Nanobody variants against a plant glutaredoxin

The site on this glutaredoxin domain-containing protein from flowering plants (Mesangiospermae) posed a problem of mixed chemistry. Acidic and basic side chains lay beside hydrophobic ones and exposed loop backbone, so a binder had to cover nonpolar surface without leaving buried polar groups unpaired.

Target sequence: MDRVMKMASERAVVIFTLSSCCMCHTVTRLFCDLGVNALVHELDQDPRGKEMERALLKLLGRGPPVPAVFIGGKLVGGTNKIMSLHLGGELIPMLKNAGALWL

Starting nanobody (VHH) sequence: EVQLVESGGGVVQPGGSLRLSCAASGFTSSIGAMYWYRQAAGIERELIASIIVYNYTNYVDSVKGRFTISRDNSENTMYLQMNSLRAEDTGLYYCARREFSPSGRMSLVDYWGQGTLVTVSS

The two are predicted to dock like this:
């Protein structure tokens, strides 16, 4: 838990991923296309990755533990939440409020 | 292979105008976020303008109202229209874009052009 929360606060957008996760690639691409300099953390490359995966499952409540997206140090959600916010026109304002879109 | 090529730099008097171009090729996705940076002698590169999807744009205060970033998605080309140029705008202008690393991992890297020189002098 502490490692997840510490890493989630290192940048305006942090994305926890696994190499085997196709939706992680899709979500990461979306943020790249929006001009976000996201911190992408691959759990399968971290010695504590399984511990962090369990923490993310608790935080998300349901569904897969990745992708898990934090904006402004707060958990926003996984694939479905991010896509819903984007299609609803809410993602860009949220990113602006967190200081993620500029400099 | 990915490539960014800037053009349109030159020598211009104060108050003059220039239009810079950045041709992008070899990127795997449609045009995403692209950036203009400038570097004056002895100073680190500074981000001055960006354009993202849906043509949203942002500028640093020192160029707002004078510079306009735009792009032509069909030509994979970004532009910087620079008006009311000042001596302080002199420098090497770079375009930049992030893309996934060719290593196949989920890491992103910055790609840069070689730069185009803008000189504002009387």
């Amino acid at each position: 838990m502490d490692r997840v929360m510490k890493m989630a606060s290192e940048r305006a957008v942090v994305i926890f991923t696994l190499s085997s996760c196709c939706m992680c690639h899709t979500v990461t691409r979306l943020f790249c296309d929006l001009g976000v300099n996201a911190l992408v953390h691959e759990l399968d490359q971290d010695p504590r990755g399984k511990e962090m995966e369990r923490a993310l499952l608790k935080l998300l409540g349901r569904g897969p533990p990745v992708p898990a997206v934090f904006i402004g140090g707060k958990l926003v959600g996984g694939t479905n939440k991010i896509m819903s916010l984007h299609l609803g026109g809410e993602l860009i304002p949220m990113l602006k409020n967190a200081g993620a879109l500029w400099l | 292979e990915v490539q960014l090529v800037e053009s349109g730099g030159g020598v211009v008097q104060p108050g003059g105008s220039l239009r810079l171009s950045c041709a992008a090729s070899g990127f795997t996705s449609s045009i995403g976020a692209m950036y203009w940076y400038r570097q004056a002698a002895g100073i680190e590169r500074e981000l001055i303008a960006s354009i993202i999807v849906y043509n949203y744009t942002n500028y640093v205060d020192s160029v707002k109202g004078r510079f306009t970033i735009s792009r032509d998605n069909s030509e994979n080309t970004m532009y910087l229209q620079m008006n009311s140029l000042r001596a302080e705008d002199t420098g090497l202008y770079y375009c930049a874009r992030r893309e996934f690393s060719p290593s196949g991992r989920m890491s992103l890297v910055d790609y840069w052009g070689q730069g185009t020189l803008v000189t504002v002098s009387s």

Residues are numbered sequentially along each chain, not by an antibody scheme. All structures and outcomes here came from computational prediction and assessment of the interface, not from measurement.

In the starting model, the binder's CDR2 lay against target D33, L34 and I92, while its framework residue L47 rested on target W102 and L103. CDR3 covered the helix around target T28 and R29 and reached across to target E42. Each variant was made from the best design so far.

The first variant, I52W in CDR2, came out behind in the prediction. Binder I52 had rested against target L34, and with tryptophan there the complex could not be modelled with confidence. A broad indole ring may not have fitted where the smaller aliphatic side chain did. I52 was kept.

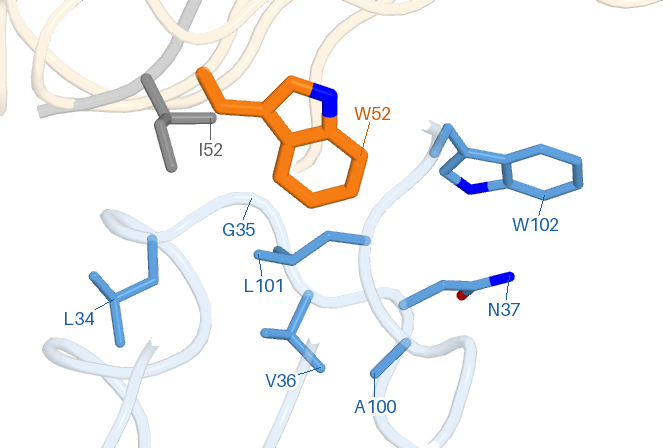
The I52W edit near target L34, G35, L101 and W102, with the old side chain in gray, the new one in orange and target residues in blue. Only one of the repeated predictions is pictured each time, with dashes for its possible hydrogen bonds; the text goes by what most predictions agree on, which may be fewer bonds.

A33K, in CDR1, also fell behind the starting design. The binder's alanine had only grazed the target stretch from C32 to G35, and the lysine variant had no reliable placement. Such light contact may have marked a tight space, poorly suited to a long, charged side chain.

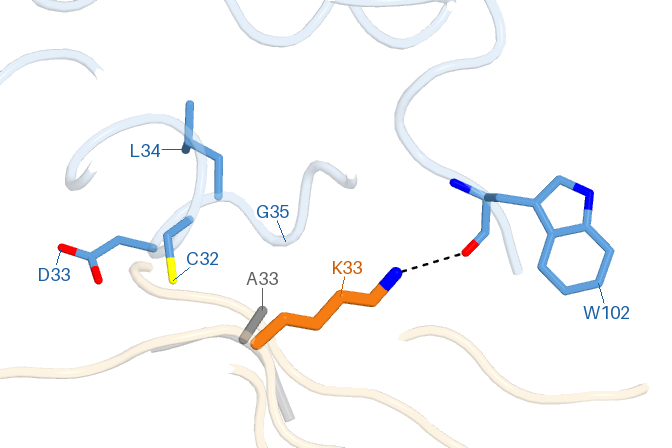
The A33K edit beside target C32, D33, L34 and G35.

Pairing V53A in CDR2 with M106G in CDR3 put the design ahead in the prediction. Like the valine, binder A53 lay against target D33, but it added a hydrogen bond between their backbones. Binder M106 had spread over target T17, C24, H25, V40 and E42, whereas glycine merely brushed V40. Elsewhere, binder S29 gained a hydrogen bond to target D33, binder I31 settled against the same aspartate, and binder N58 bonded to the backbone of target L103. Binder R98 lost its hydrogen bond to target N37. The smaller side chains may have let the nanobody seat differently, though neither edit could be credited alone. Both were carried forward.

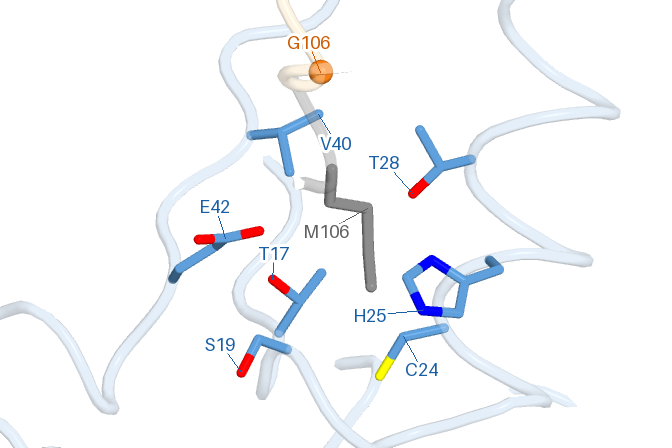
The M106G edit with target T17, C24, H25, V40 and E42.

With N58P in CDR2 and E99H in CDR3, the variant came out far behind the best design so far. Binder N58 had hydrogen-bonded to the backbone of target L103, and binder E99 had formed a salt bridge with target R29. No dependable pose emerged. Proline cannot donate a hydrogen bond and histidine lacks the negative charge, so either edit could have been responsible.

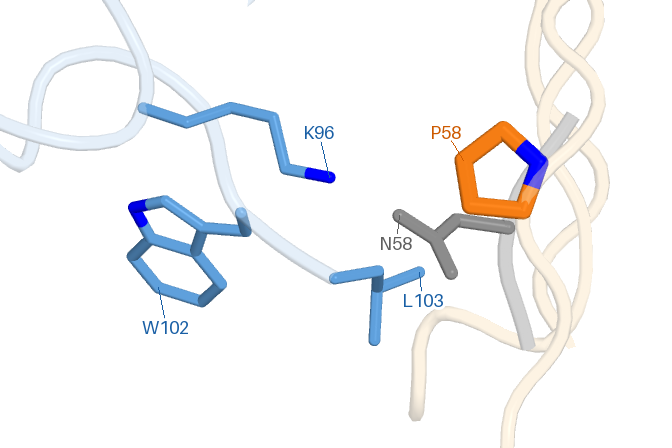
The N58P edit near target K96, W102 and L103.

The CDR1 edit Y35Q came out behind. In the best design so far, binder Y35 leaned on target W102, while the glutamine variant could not be placed confidently. An amide probably made a poor substitute for an aromatic ring beside that tryptophan.

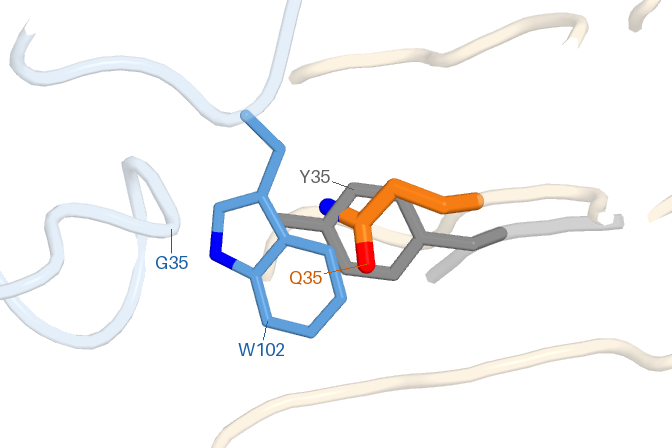
The Y35Q edit with target G35 and W102.

R98Y, in CDR3, landed far behind in the prediction. Binder R98 had hydrogen-bonded to the backbone of target G35 and lain along G35, N37 and W102. The variant's pose was too uncertain to interpret. Arginine carries its donor groups on a long, flexible chain, and a rigid tyrosine probably could not reach the loop backbone in the same way.

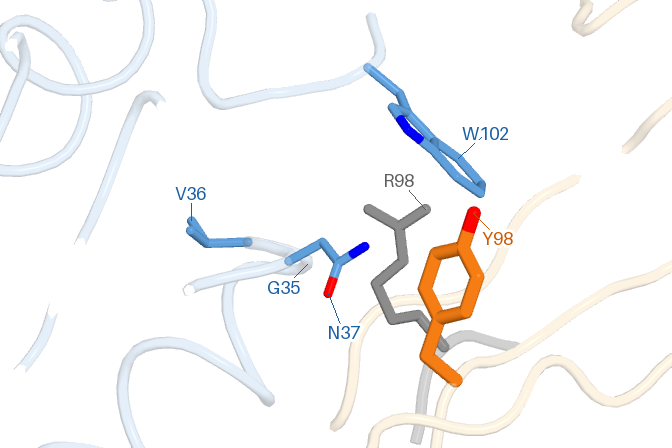
The R98Y variant laid onto the earlier design's pose, with target G35, V36, N37 and W102.

N58D, in CDR2, came out far ahead. The aspartate stayed against target L103, as the asparagine had, but exchanged the hydrogen bond to that residue's backbone for a salt bridge with target K96. Because the two side chains are nearly the same size and shape, the gain most likely came from setting a negative charge beside the lysine. D58 joined A53 and G106 in the best design so far.

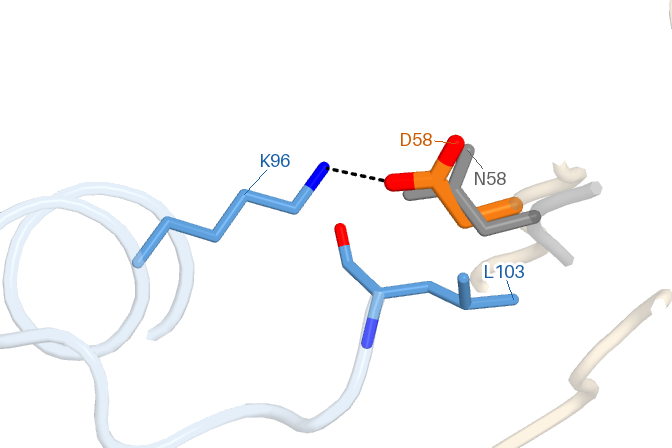
The N58D edit with target K96 and L103.

Combining G32Y in CDR1 with D58Q in CDR2 left the variant far behind. Binder G32 had made only glancing contact with target D33, and binder D58 had paired with target K96. The prediction offered no trustworthy new arrangement. Glutamine removed the charge needed for the salt bridge, and tyrosine may have crowded the interface, but their effects could not be separated.

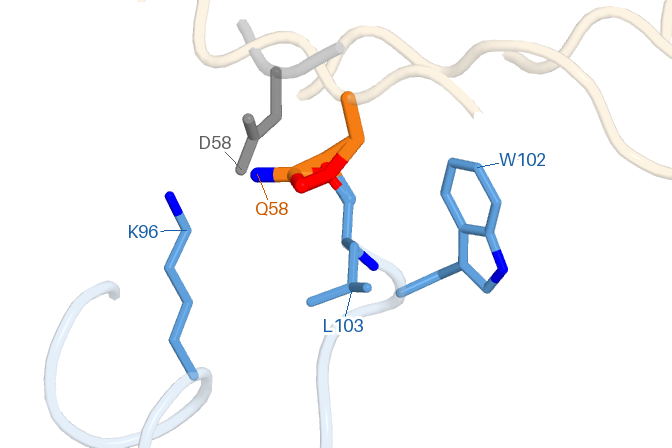
The D58Q edit near target K96, W102 and L103.

A53G, in CDR2, finished far behind in the prediction. Binder A53 had touched target D33 and L34 and shared a backbone hydrogen bond with D33, whereas glycine held no consistent contact. The binder also lost packing from I31, Y54 and R98 onto target D33, H86 and G35, respectively, although its own T28 gained a hydrogen bond to target R29. Glycine has the backbone atoms to make the same bond as alanine, so the methyl group probably helped both to pack and to hold the loop in shape.

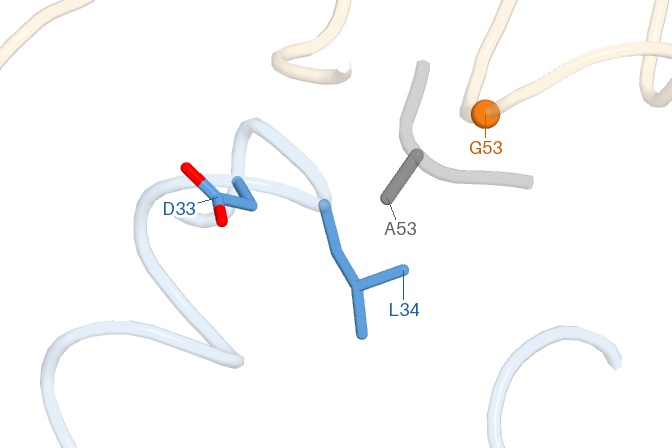
The A53G edit beside target D33 and L34.

G106W, in CDR3, came out about level with the best design so far. Where glycine had skimmed target A38 and V40, tryptophan lay against target H25, T28, V40 and E42 and hydrogen-bonded to E42. However, binder A53 lost its backbone bond and packing with target D33, and binder Y54 left target H86. Gains in CDR3 seemed to be offset by losses in CDR2, and the variant was not adopted.

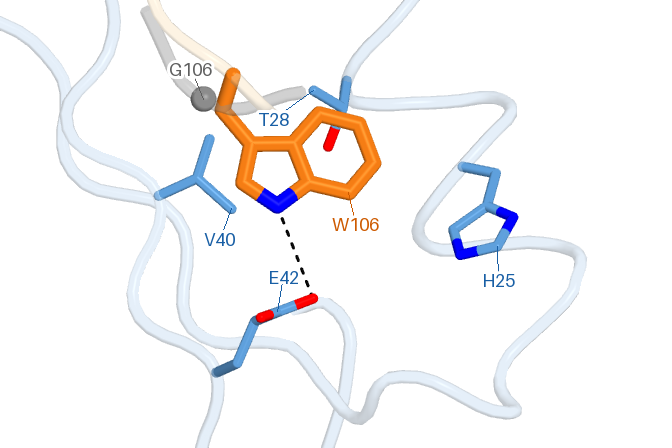
The G106W edit with target H25, T28, V40 and E42.

G106W together with its CDR3 neighbour S107P came out ahead in the prediction. This time the tryptophan replaced glycine's faint contacts with packing across target T28, F31, C32, N37, A38 and V40. Binder S107 had made no lasting contact, and proline only brushed target N37. Binder L108 gained a backbone hydrogen bond to target N37 and binder Y56 bonded to target K96, while binder F100 lost contact with target T28. Since tryptophan alone had left the outcome level, proline made the difference in this setting, perhaps by restricting the loop and steering the ring onto a more hydrophobic patch. Both edits were carried forward.

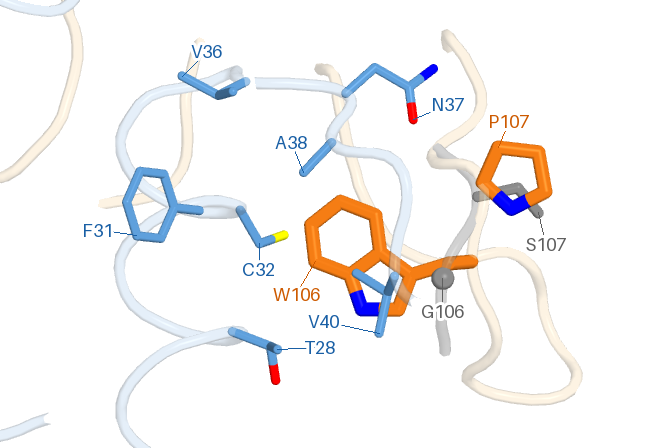
The G106W and S107P edits with target T28, F31, C32, N37, A38 and V40.

The CDR3 pair P107I and L108S fell far behind. Isoleucine lost the proline's light touch on target N37. Binder L108 had rested on target C32 and N37 and bonded to N37 through its backbone, but serine scarcely reached that asparagine. The hydrogen bonds from binder A53 and Y56 to target D33 and K96 also disappeared. A looser loop with less hydrophobic surface may have unsettled the wider interface.

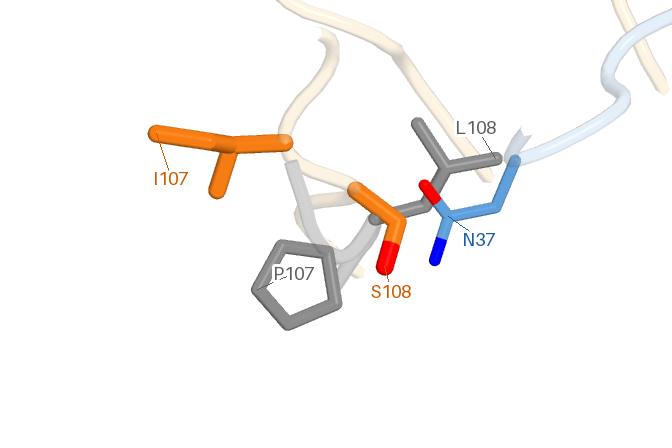
The P107I and L108S edits near target N37, with the old binder laid onto the new pose.

W106D with P107L, both in CDR3, also came out far behind in the prediction. Aspartate left the patch that the tryptophan had covered and formed a salt bridge with target R11. Binder L107 took over part of that patch, at target T28, C32 and V40, and made a backbone hydrogen bond to target N37. Meanwhile binder S29 lost its bond to target D33, and binder I52 lost contact with target L101. The new salt bridge and the leucine apparently did not compensate for these losses and the missing ring.

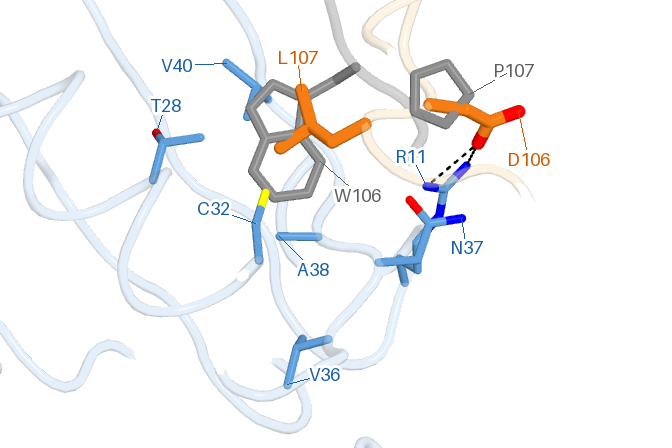
The W106D and P107L edits with target R11, T28, C32, N37 and V40.

A variant carrying W106H and L108P in CDR3 ended up far behind. Both original side chains had lain against target C32 and N37, and their replacements gave no credible pose. Histidine offers a smaller, more polar ring, while proline constrains the backbone and lacks an amide hydrogen. Either change could have spoiled the fit.

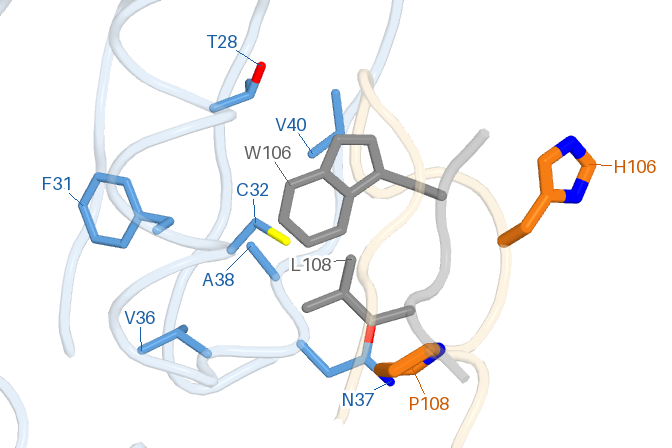
The W106H and L108P variant laid onto the earlier design's pose, with target T28, F31, C32, N37 and V40.

F100R and P107L, again in CDR3, put the design far behind. Binder F100 had covered target R29 and C32, and binder P107 had sat at the edge of target N37. The variant's position on the target remained uncertain. The new arginine may have been repelled by target R29, and losing proline may have relaxed the loop, but neither effect was isolated.

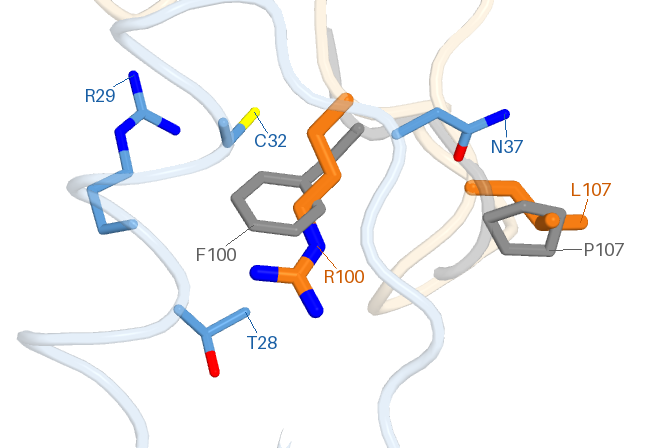
The F100R and P107L edits near target T28, R29, C32 and N37.

For S29H in CDR1 with R98N in CDR3, the prediction placed the variant far behind. Histidine lost the serine's hydrogen bond to target D33. Asparagine still touched target W102 but lacked the arginine's packing and backbone bond at target G35. The nanobody shifted, bringing its Y35 to the backbone of target W102 and its W106 onto target R11 and A12, while its A53 and Y56 lost their hydrogen bonds. One or both of the original residues may have helped to fix the binder's orientation.

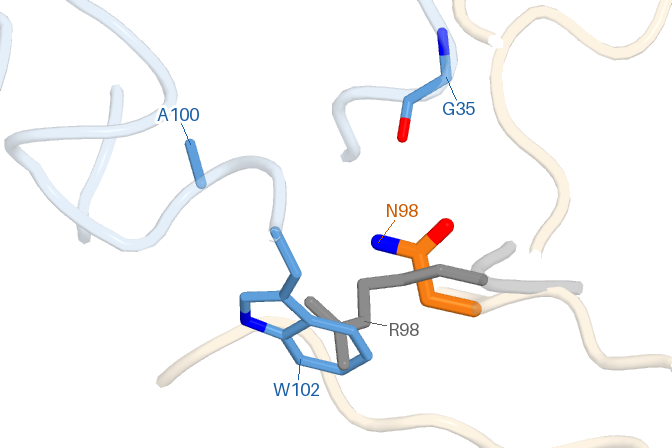
The R98N edit near target G35, A100 and W102, with the old binder laid onto the new pose.

S50D in CDR2 plus L108D in CDR3 came out far behind. Binder S50 had sat against target L103, and binder L108 against target C32 and N37. No convincing complex was predicted. Each edit put a carboxylate where a neutral side chain had packed, and the cost of removing water from either charge could explain the result.

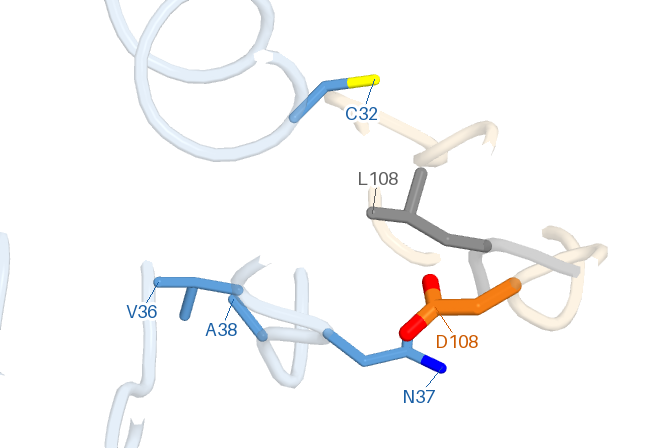
The L108D edit, with the variant laid onto the earlier design's pose near target C32, V36, N37 and A38.

On its own, the CDR3 edit L108N left the design far behind in the prediction. Leucine's packing on target C32 and N37 and its backbone hydrogen bond gave way to faint contact with target N37 and A38. Binder W106 also lost contact with target C32. Asparagine is branched like leucine but polar, which suggested that this position needed hydrophobic surface, in keeping with the paired variants that had replaced it.

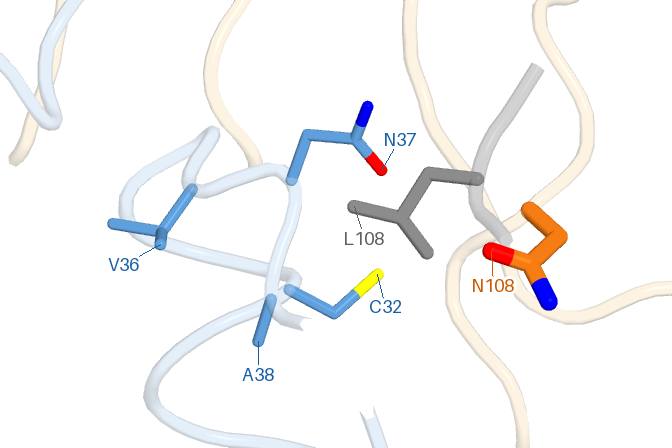
The L108N edit with target C32, V36, N37 and A38.

The best design overall carried V53A, N58D, M106W and S107P relative to the start. It came out far ahead of the starting nanobody in the prediction, and its interface was modelled with moderate confidence.

Final sequence: EVQLVESGGGVVQPGGSLRLSCAASGFTSSIGAMYWYRQAAGIERELIASIIAYNYTDYVDSVKGRFTISRDNSENTMYLQMNSLRAEDTGLYYCARREFSPSGRWPLVDYWGQGTLVTVSS

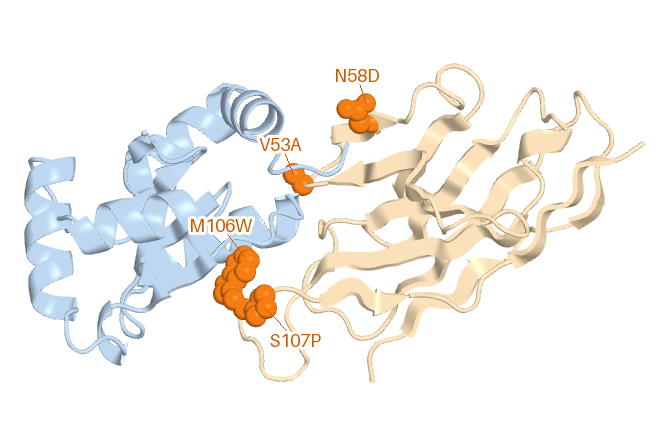
The whole final complex, with the target in pale blue, the binder in pale orange and the side chains that differ from the start as orange spheres.

Against this target, the predictions favored a binder that combined hydrophobic packing with well-placed polar partners. The clearest gain came from aspartate at binder position 58, facing target K96 alongside binder Y56. In CDR3, they favored W106 over the target patch around F31, C32 and V40 when P107 accompanied it, with a hydrophobic L108 against target C32 and N37. Along the target stretch from D33 to G35, they favored alanine at binder positions 33 and 53, isoleucine at 52 and a long hydrogen-bond donor, arginine, at 98. Tyrosine was preferred to glutamine at binder position 35. The best design also kept S29 on target D33, and E99 and F100 on target R29, although these were only ever edited alongside other positions.

The predictions argued against enlarging binder residues 33 or 52, trimming 53 to glycine, replacing R98 or making 108 polar. Extra contacts, even a salt bridge, were not enough in variants that gave up hydrogen bonds to target D33. The favored designs added packing and complementary charge while keeping those bonds in place.